User: The target is a cupredoxin domain-containing protein from unclassified Roseateles.

Target sequence: MTMMMKRRTVLPLVAGLLAAGLTRAQPAPRVIEITAQRFRFTPRVIPLKAGEHVLLKITALDFPHGFFVPDFDKRVDLVPGRAVEFALTAPGPGKLHFLCDNFCGEGHEGMDGYFEVAKA

Starting minibinder: GMLEEIRRLWEAASPEARELIREYVEYFVEEGKRHPEFAADAEEFERILAAHPEGATEEFLEAILARFAAGGENSPFLQKMQRDMLAILEANQ

A model of the two together, with the target as the first chain:
């Protein structure tokens, strides 16, 4: 009759709110398509807004390349014939660089681009 | 193994996919020559390219696979080349 009844009432309400918050789907990210071929990414400059969630779909047009974002220390291998997904959240305003990091993590001269991040 | 899978996929591949394999090898050799730690391996494949000027022939592929079989497991250059060739062929089925 005592403290246990109060706790049972609070637990269902808190659990319901937390469960609803934890299971609520986030808005789908904006999808940005990028192609890679020697020796360029297309597009080379990609506008974003600070805090924006995006899903890159990156396809190599010729053969395998790398896609590396040094500021995030994040990379994926790109393959011909299918898009490889790369999720990111735009940082604060400025340029967020990306490059082909061919071979053992070394970048290709001139195969690069950047996200132009504007204020939200 | 991987070499057997590369041969199998190549045999089923279009002429365009086979030519893409040769173009890849040409590219990868040029990149490898720019790096001292890979130059010897890259030059060996450069000689294979020179010995097979007709393009992406059966003889070309077999020469590449023979070099992989002769010690490719201990070379990061050859290992990446094998993985890339497999990826190209798988993507162009």
């Amino acid at each position: 009759m005592t403290m246990m009844m109060k706790r049972r009432t609070v637990l269902p309400l808190v659990a319901g709110l937390l469960a609803a918050g934890l299971t609520r789907a986030q808005p789908a990210p904006r999808v940005i398509e990028i192609t890679a071929q020697r020796f360029r990414f297309t597009p080379r400059v990609i506008p974003l807004k600070a805090g924006e969630h995006v899903l890159l779909k990156i396809t190599a047009l010729d053969f395998p390349h790398g896609f590396f974002v040094p500021d995030f220390d994040k990379r994926v291998d790109l393959v011909p014939g299918r898009a490889v997904e790369f999720a990111l959240t735009a940082p604060g305003p400025g340029k967020l660089h990306f490059l082909c990091d061919n071979f053992c993590g070394e970048g290709h001269e001139g195969m690069d681009g950047y996200f132009e991040v504007a204020k939200a | 193994g991987m070499l057997e899978e590369i041969r199998r996929l190549w045999e089923a591949a279009s002429p365009e996919a086979r030519e893409l394999i040769r173009e890849y090898v040409e590219y990868f050799v040029e990149e490898g020559k720019r790096h001292p730690e890979f130059a010897a391996d890259a030059e060996e494949f450069e000689r294979i390219l020179a010995a097979h000027p007709e393009g992406a022939t059966e003889e070309f592929l077999e020469a590449i696979l023979a070099r992989f079989a002769a010690g490719g497991e201990n070379s990061p250059f050859l290992q990446k080349m094998q993985r890339d060739m497999l990826a190209i062929l798988e993507a162009n089925q």

All structures and outcomes here are computed, with no experimental check.

What does Glu23Tyr do to the binder?

Advisor: It is predicted to bind far worse. Glu23, in helix 2, only grazes target Arg38, yet with tyrosine no reliable binding arrangement emerges. So light a contact doesn't explain the loss, and the start remains the running best.

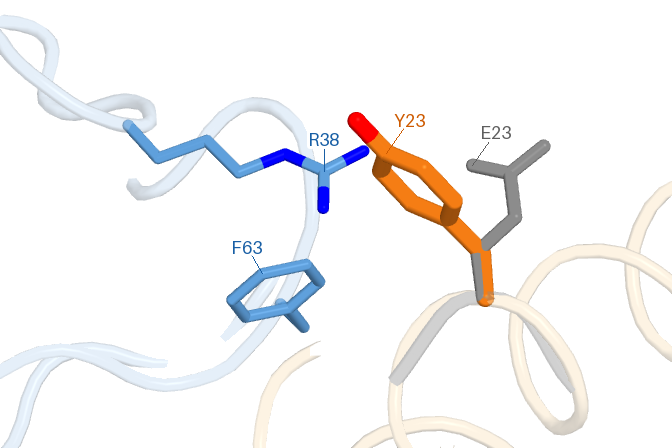
Glu23Tyr overlaid on the earlier pose near Arg38 and Phe63, with the old side chain gray, the new orange and target residues blue. These views use one predicted model apiece and draw its polar contacts as dashes; some don't hold up in repeat predictions, and the text doesn't count them.

User: And Phe28Trp, in the same helix?

Advisor: This mutation is expected to enhance affinity, and becomes the running best. Phenylalanine rests against target Phe103, while tryptophan also reaches Asn102, so the larger ring probably covers this loop more fully. Binder Arg34 gains a hydrogen bond to the backbone of target His108.

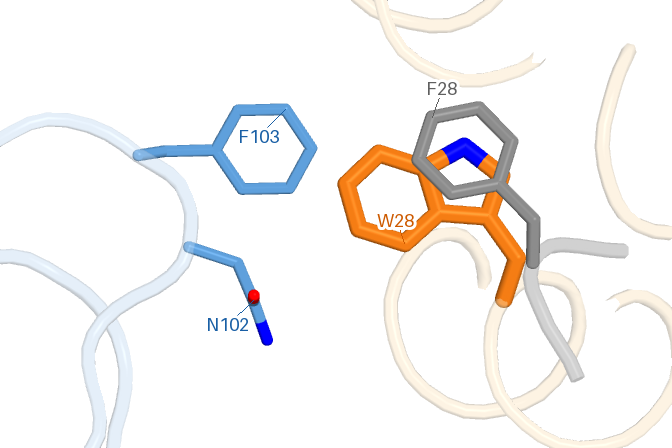
Phe28Trp beside target Asn102 and Phe103.

User: What about Asp84Gly?

Advisor: The modelled interaction gets much weaker, so Asp84 stays. It lies against target Pro64, and with glycine the binder cannot be placed reliably. Glycine removes that side chain and may also destabilize helix 5.

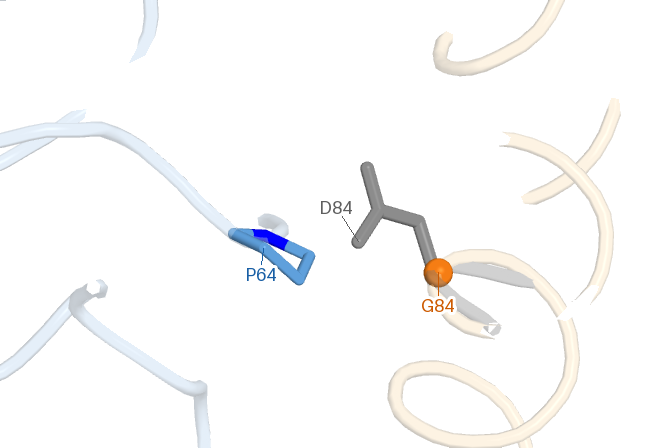
Asp84Gly overlaid on the earlier pose near target Pro64.

User: How does Leu20Gly/Tyr27Phe/Glu31Asp fare?

Advisor: It underperforms badly in silico and is dropped. The binder repositions, and Gly20 loses leucine's contact with target Asp62 and Phe63. Phe27 still meets target Arg38 and Phe63 but lacks tyrosine's hydrogen bonds to His65, Asn102 and Glu109. The shorter Asp31 leaves target Asn102 and just brushes Gly105 and Glu106. Any of these could contribute.

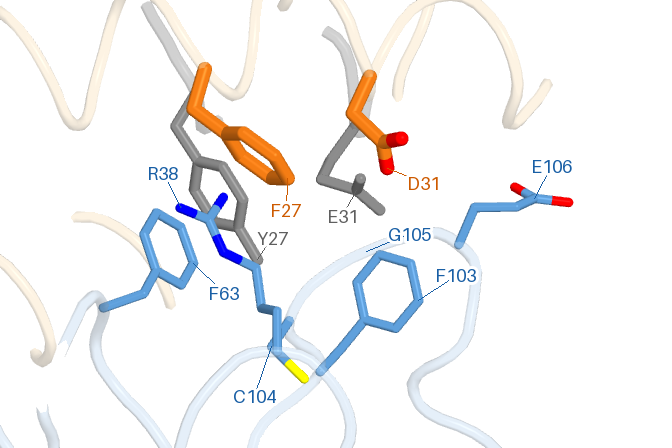
Tyr27Phe and Glu31Asp near target Arg38, Phe63 and Phe103 through Glu106, with the old binder overlaid on the new pose.

User: What happens with Ala87Leu?

Advisor: The variant is expected to be a much stronger binder and becomes the running best. Alanine, in helix 5, hardly reaches target Pro64 and Pro80. Leucine nestles against Pro64, Asp77 and Val79, probably filling a largely nonpolar gap. The binder also resettles: its Leu20 trades target Asp62 for Pro80, its Trp28 reaches target Cys104, and its Tyr27 hydrogen-bonds to that cysteine's backbone.

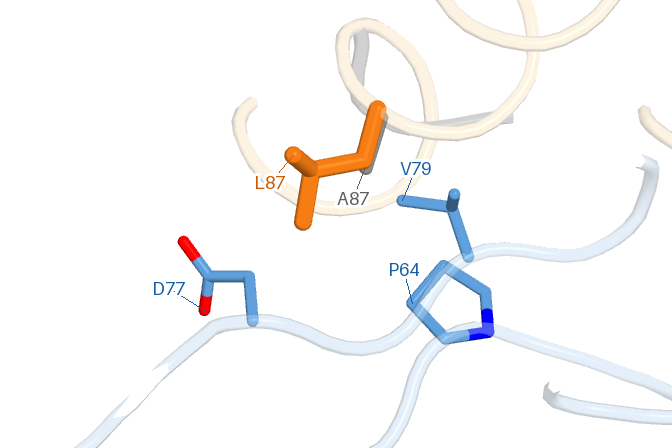
Ala87Leu beside target Pro64, Asp77 and Val79, with the old binder overlaid on the new pose.

User: And Trp10Phe, in helix 1?

Advisor: Predicted binding is essentially unchanged. Neither ring makes lasting contact with the target, and Trp10 is kept.

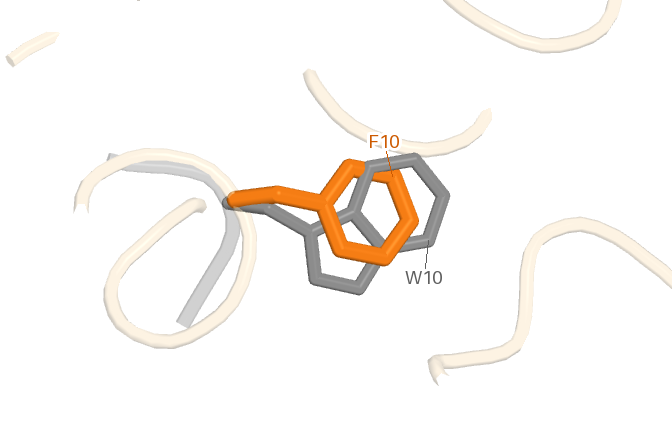
Trp10Phe, with no target residue close enough to draw.

User: What about Ile64Val, in binder helix 4?

Advisor: It performs about the same in silico. Both side chains stay off the interface, where losing a methyl group apparently matters little. Isoleucine stays.

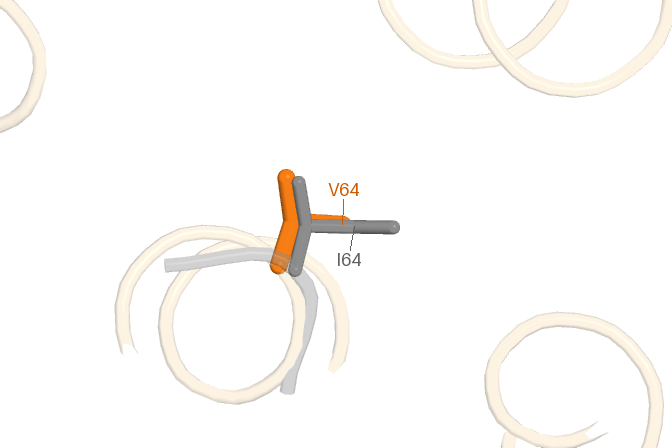
Ile64Val, with no target residue within drawing range.

User: What does Leu87Ile do?

Advisor: It is expected to reduce affinity sharply, so leucine remains. Both isomers touch target Pro64, Asp77 and Val79, so the contacts don't explain the difference. Isoleucine branches closer to the backbone, which may suit this surface or the helix less well.

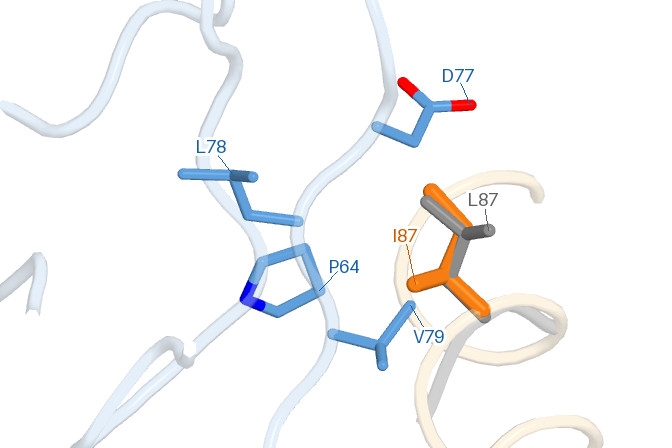
Leu87Ile beside target Pro64, Asp77, Leu78 and Val79.

User: How about Tyr24Leu/Tyr27Phe/Asp84Glu?

Advisor: This step is predicted to bind far worse and is set aside. Leu24 keeps tyrosine's contact with target Phe63, and Glu84, like aspartate, touches target Pro64 and hydrogen-bonds to Asn102. Phe27 cannot make the hydroxyl's bond to the backbone of target Cys104, and binder Leu20 slips off target Phe63. The missing bond is a plausible cause, but no mutation is isolated.

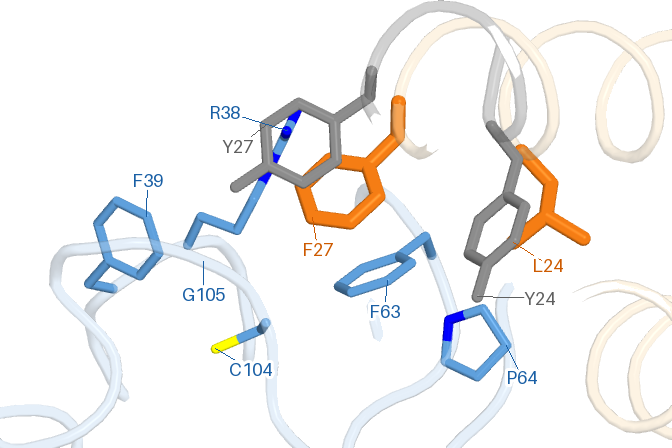
Tyr27Phe and Tyr24Leu near target Arg38, Phe39, Phe63, Pro64 and Cys104.

User: And Leu20His/Glu23Met/Trp28Tyr?

Advisor: The modelled interaction weakens greatly, and the running best stands. His20 keeps target Pro80 but exchanges Phe63 for a hydrogen bond to the Asp62 backbone. Met23, like glutamate, only skims target Phe63. Tyr28 loses tryptophan's hold on target Phe103 and Cys104. Reduced nonpolar contact at both 20 and 28 may be responsible.

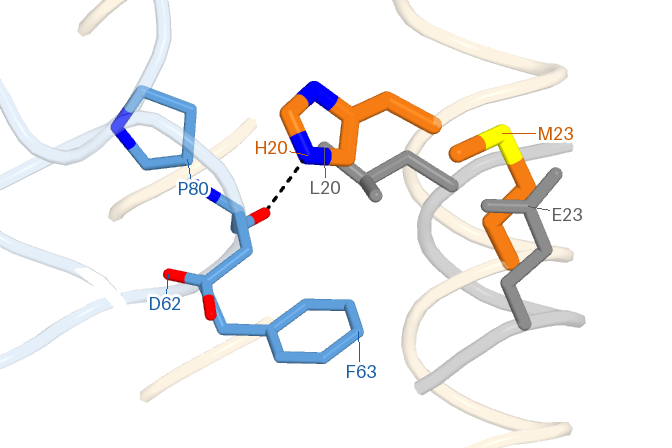
Leu20His and Glu23Met near target Asp62, Phe63 and Pro80.

User: What comes of Leu20Lys/Ala91Pro/Asn92Asp?

Advisor: Expected affinity is about level, and the set isn't adopted. Lys20 gives up target Pro80 but stays against Phe63 and hydrogen-bonds to the Asp62 backbone. Pro91 loses alanine's contact with target Val79 and grazes Arg82. Asp92 replaces a hydrogen bond to the backbone of target Pro80 with a salt bridge to Arg82. Gains and losses may cancel.

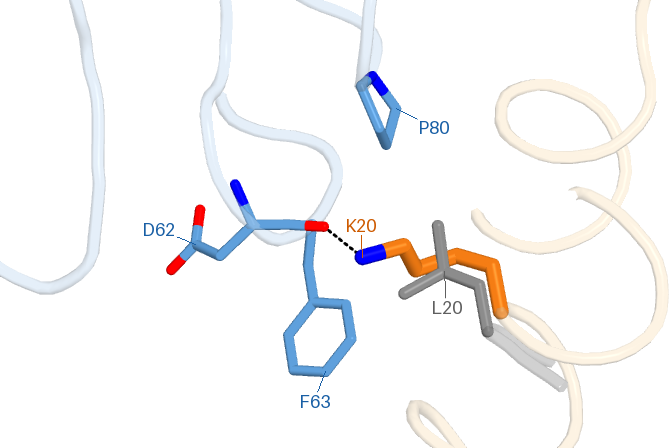
Leu20Lys beside target Asp62, Phe63 and Pro80.

User: What about Trp28Arg?

Advisor: It is expected to be a far weaker binder, so tryptophan stays. Arginine makes no persistent contact where the ring lay against target Phe103 and Cys104. This patch seems to prefer a broad hydrophobic face to a flexible, charged chain.

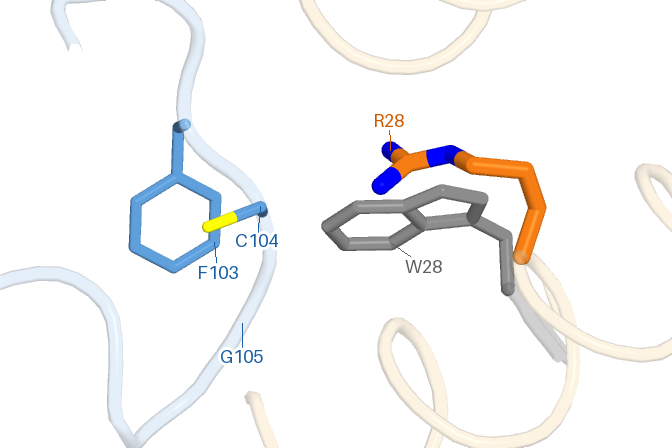
Trp28Arg near target Phe103, Cys104 and Gly105.

User: And Asn92Tyr?

Advisor: The modelled interaction holds steady, and the mutation isn't kept. Asparagine's hydrogen bond to the backbone of target Pro80 gives way to a ring resting on that proline, apparently an even trade.

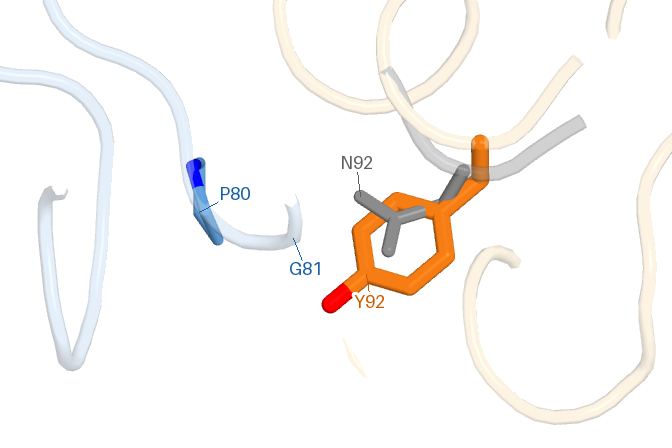
Asn92Tyr beside target Pro80 and Gly81.

User: How does Glu23Lys/Glu31Arg/Asp84Glu do?

Advisor: It underperforms heavily in silico and is discarded. Beforehand, Glu23 brushes target Phe63, Glu31 touches target Gly105 and hydrogen-bonds to the Glu106 backbone, and Asp84 engages target Pro64 and Asn102. Arginine might seem a better neighbor for acidic Glu106, but no dependable complex is predicted, and the cause can't be pinned on one mutation.

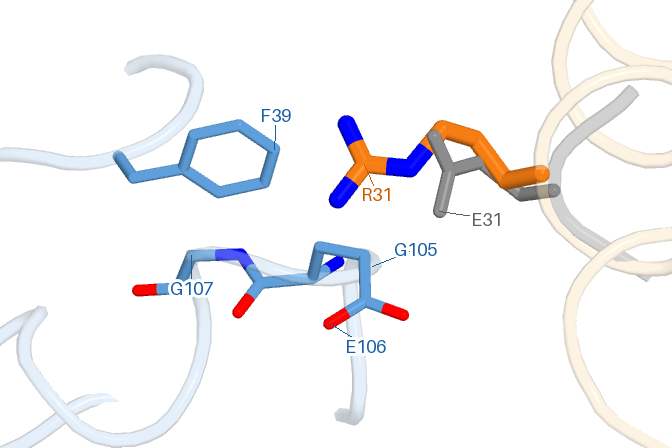
Glu31Arg overlaid on the earlier pose near target Phe39, Gly105, Glu106 and Gly107.

User: What does Arg18Gln/His35Ile/Asn92Asp give?

Advisor: It is predicted to bind better, and all three carry into the running best. Position 18 stays clear of the target. Ile35, in a binder loop, touches target Phe103 as histidine did, perhaps offering a more hydrophobic partner. Asp92 loses the hydrogen bond to target Pro80 and this time forms no salt bridge. The contacts don't reveal which mutation helps.

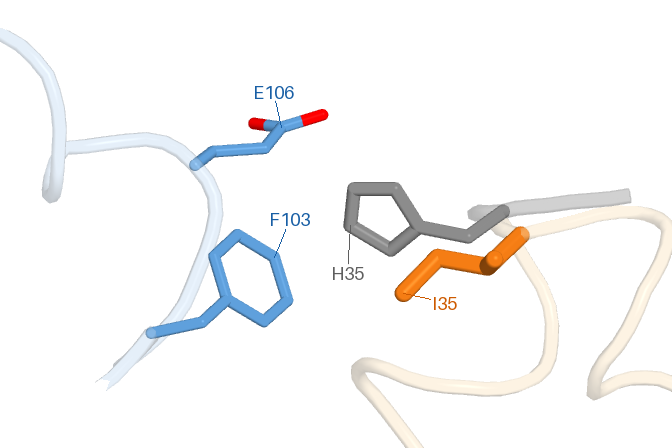
His35Ile near target Phe103 and Glu106.

User: And Leu20Asn?

Advisor: It is expected to reduce affinity, so leucine is retained. The small, polar asparagine loses touch with target Phe63 and Pro80. Reaching Phe63 may be what matters: glycine and histidine also lost it in variants predicted to be weaker, whereas lysine kept it in one that held level.

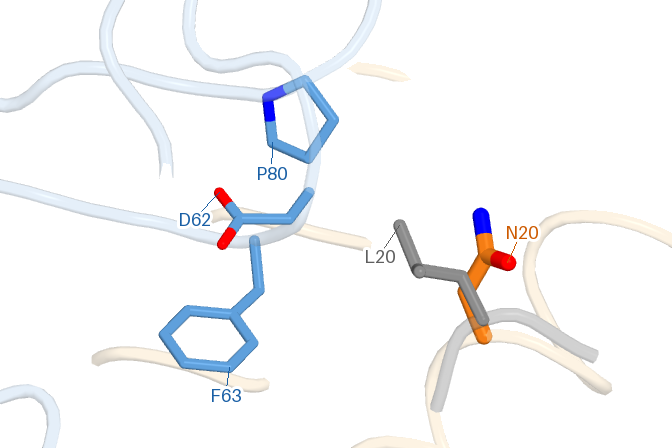
Leu20Asn near target Asp62, Phe63 and Pro80.

User: What about Asp84His?

Advisor: The modelled interaction gets weaker, and aspartate stays. Histidine preserves the contact with target Pro64 and the hydrogen bond to Asn102. However, binder Lys80 loses its own bond to that asparagine, and binder Glu31 leaves target Gly105. The compact, negative aspartate may help position Lys80.

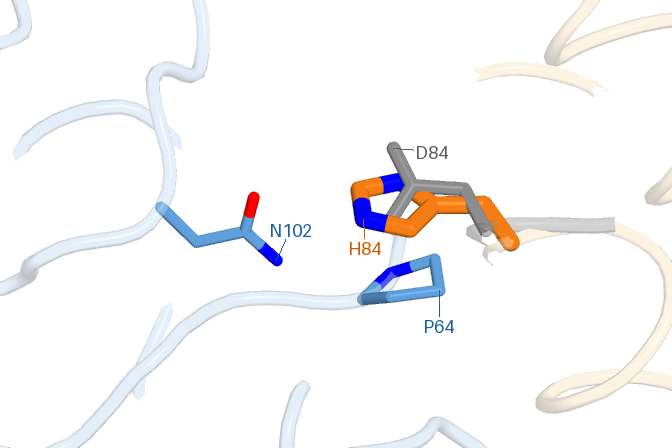
Asp84His beside target Pro64 and Asn102.

User: Which design is best overall, and what does this target want?

Advisor: The best carries Arg18Gln/Phe28Trp/His35Ile/Ala87Leu/Asn92Asp. It has a confidently modelled interface and is predicted to bind far better than the start.

Final sequence: GMLEEIRRLWEAASPEAQELIREYVEYWVEEGKRIPEFAADAEEFERILAAHPEGATEEFLEAILARFAAGGENSPFLQKMQRDMLLILEADQ

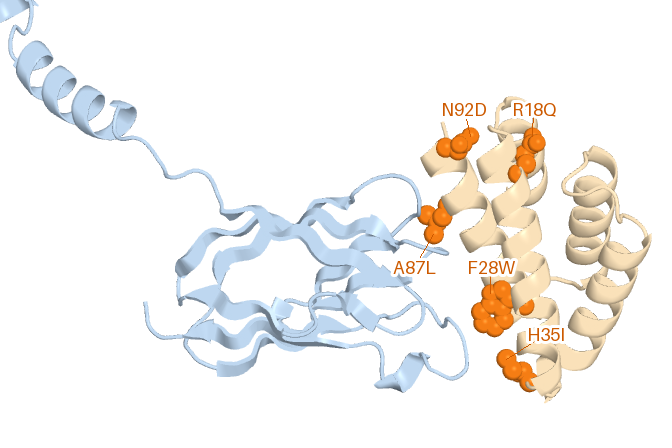
The whole final complex, with the target pale blue, the binder pale orange and side chains that differ from the start as orange spheres.

The predictions favor hydrophobic side chains from helices 2 and 5 covering the target's loops. The clearest preferences are tryptophan at binder position 28, against target Phe103 and Cys104, and leucine at 87, against target Pro64, Asp77 and Val79. Binder Leu20, Tyr24 and Tyr27 gather around target Phe63, while binder Ile35 adds cover on target Phe103.

Polar contacts complete the modelled interface. Binder Tyr27 hydrogen-bonds to the backbone of target Cys104, binder Lys80 and Asp84 to target Asn102, and binder Glu31 and Arg34 engage target Glu106. Position 84 does best with a short acidic side chain.

The predictions argue against tyrosine at binder position 23, arginine at 28, glycine or histidine at 84, isoleucine at 87 and asparagine at 20. Removing the Tyr27 hydroxyl also looks risky, though it appears only alongside other mutations. Binder positions 10 and 64 tolerate conservative changes, and 92 accepts quite different side chains.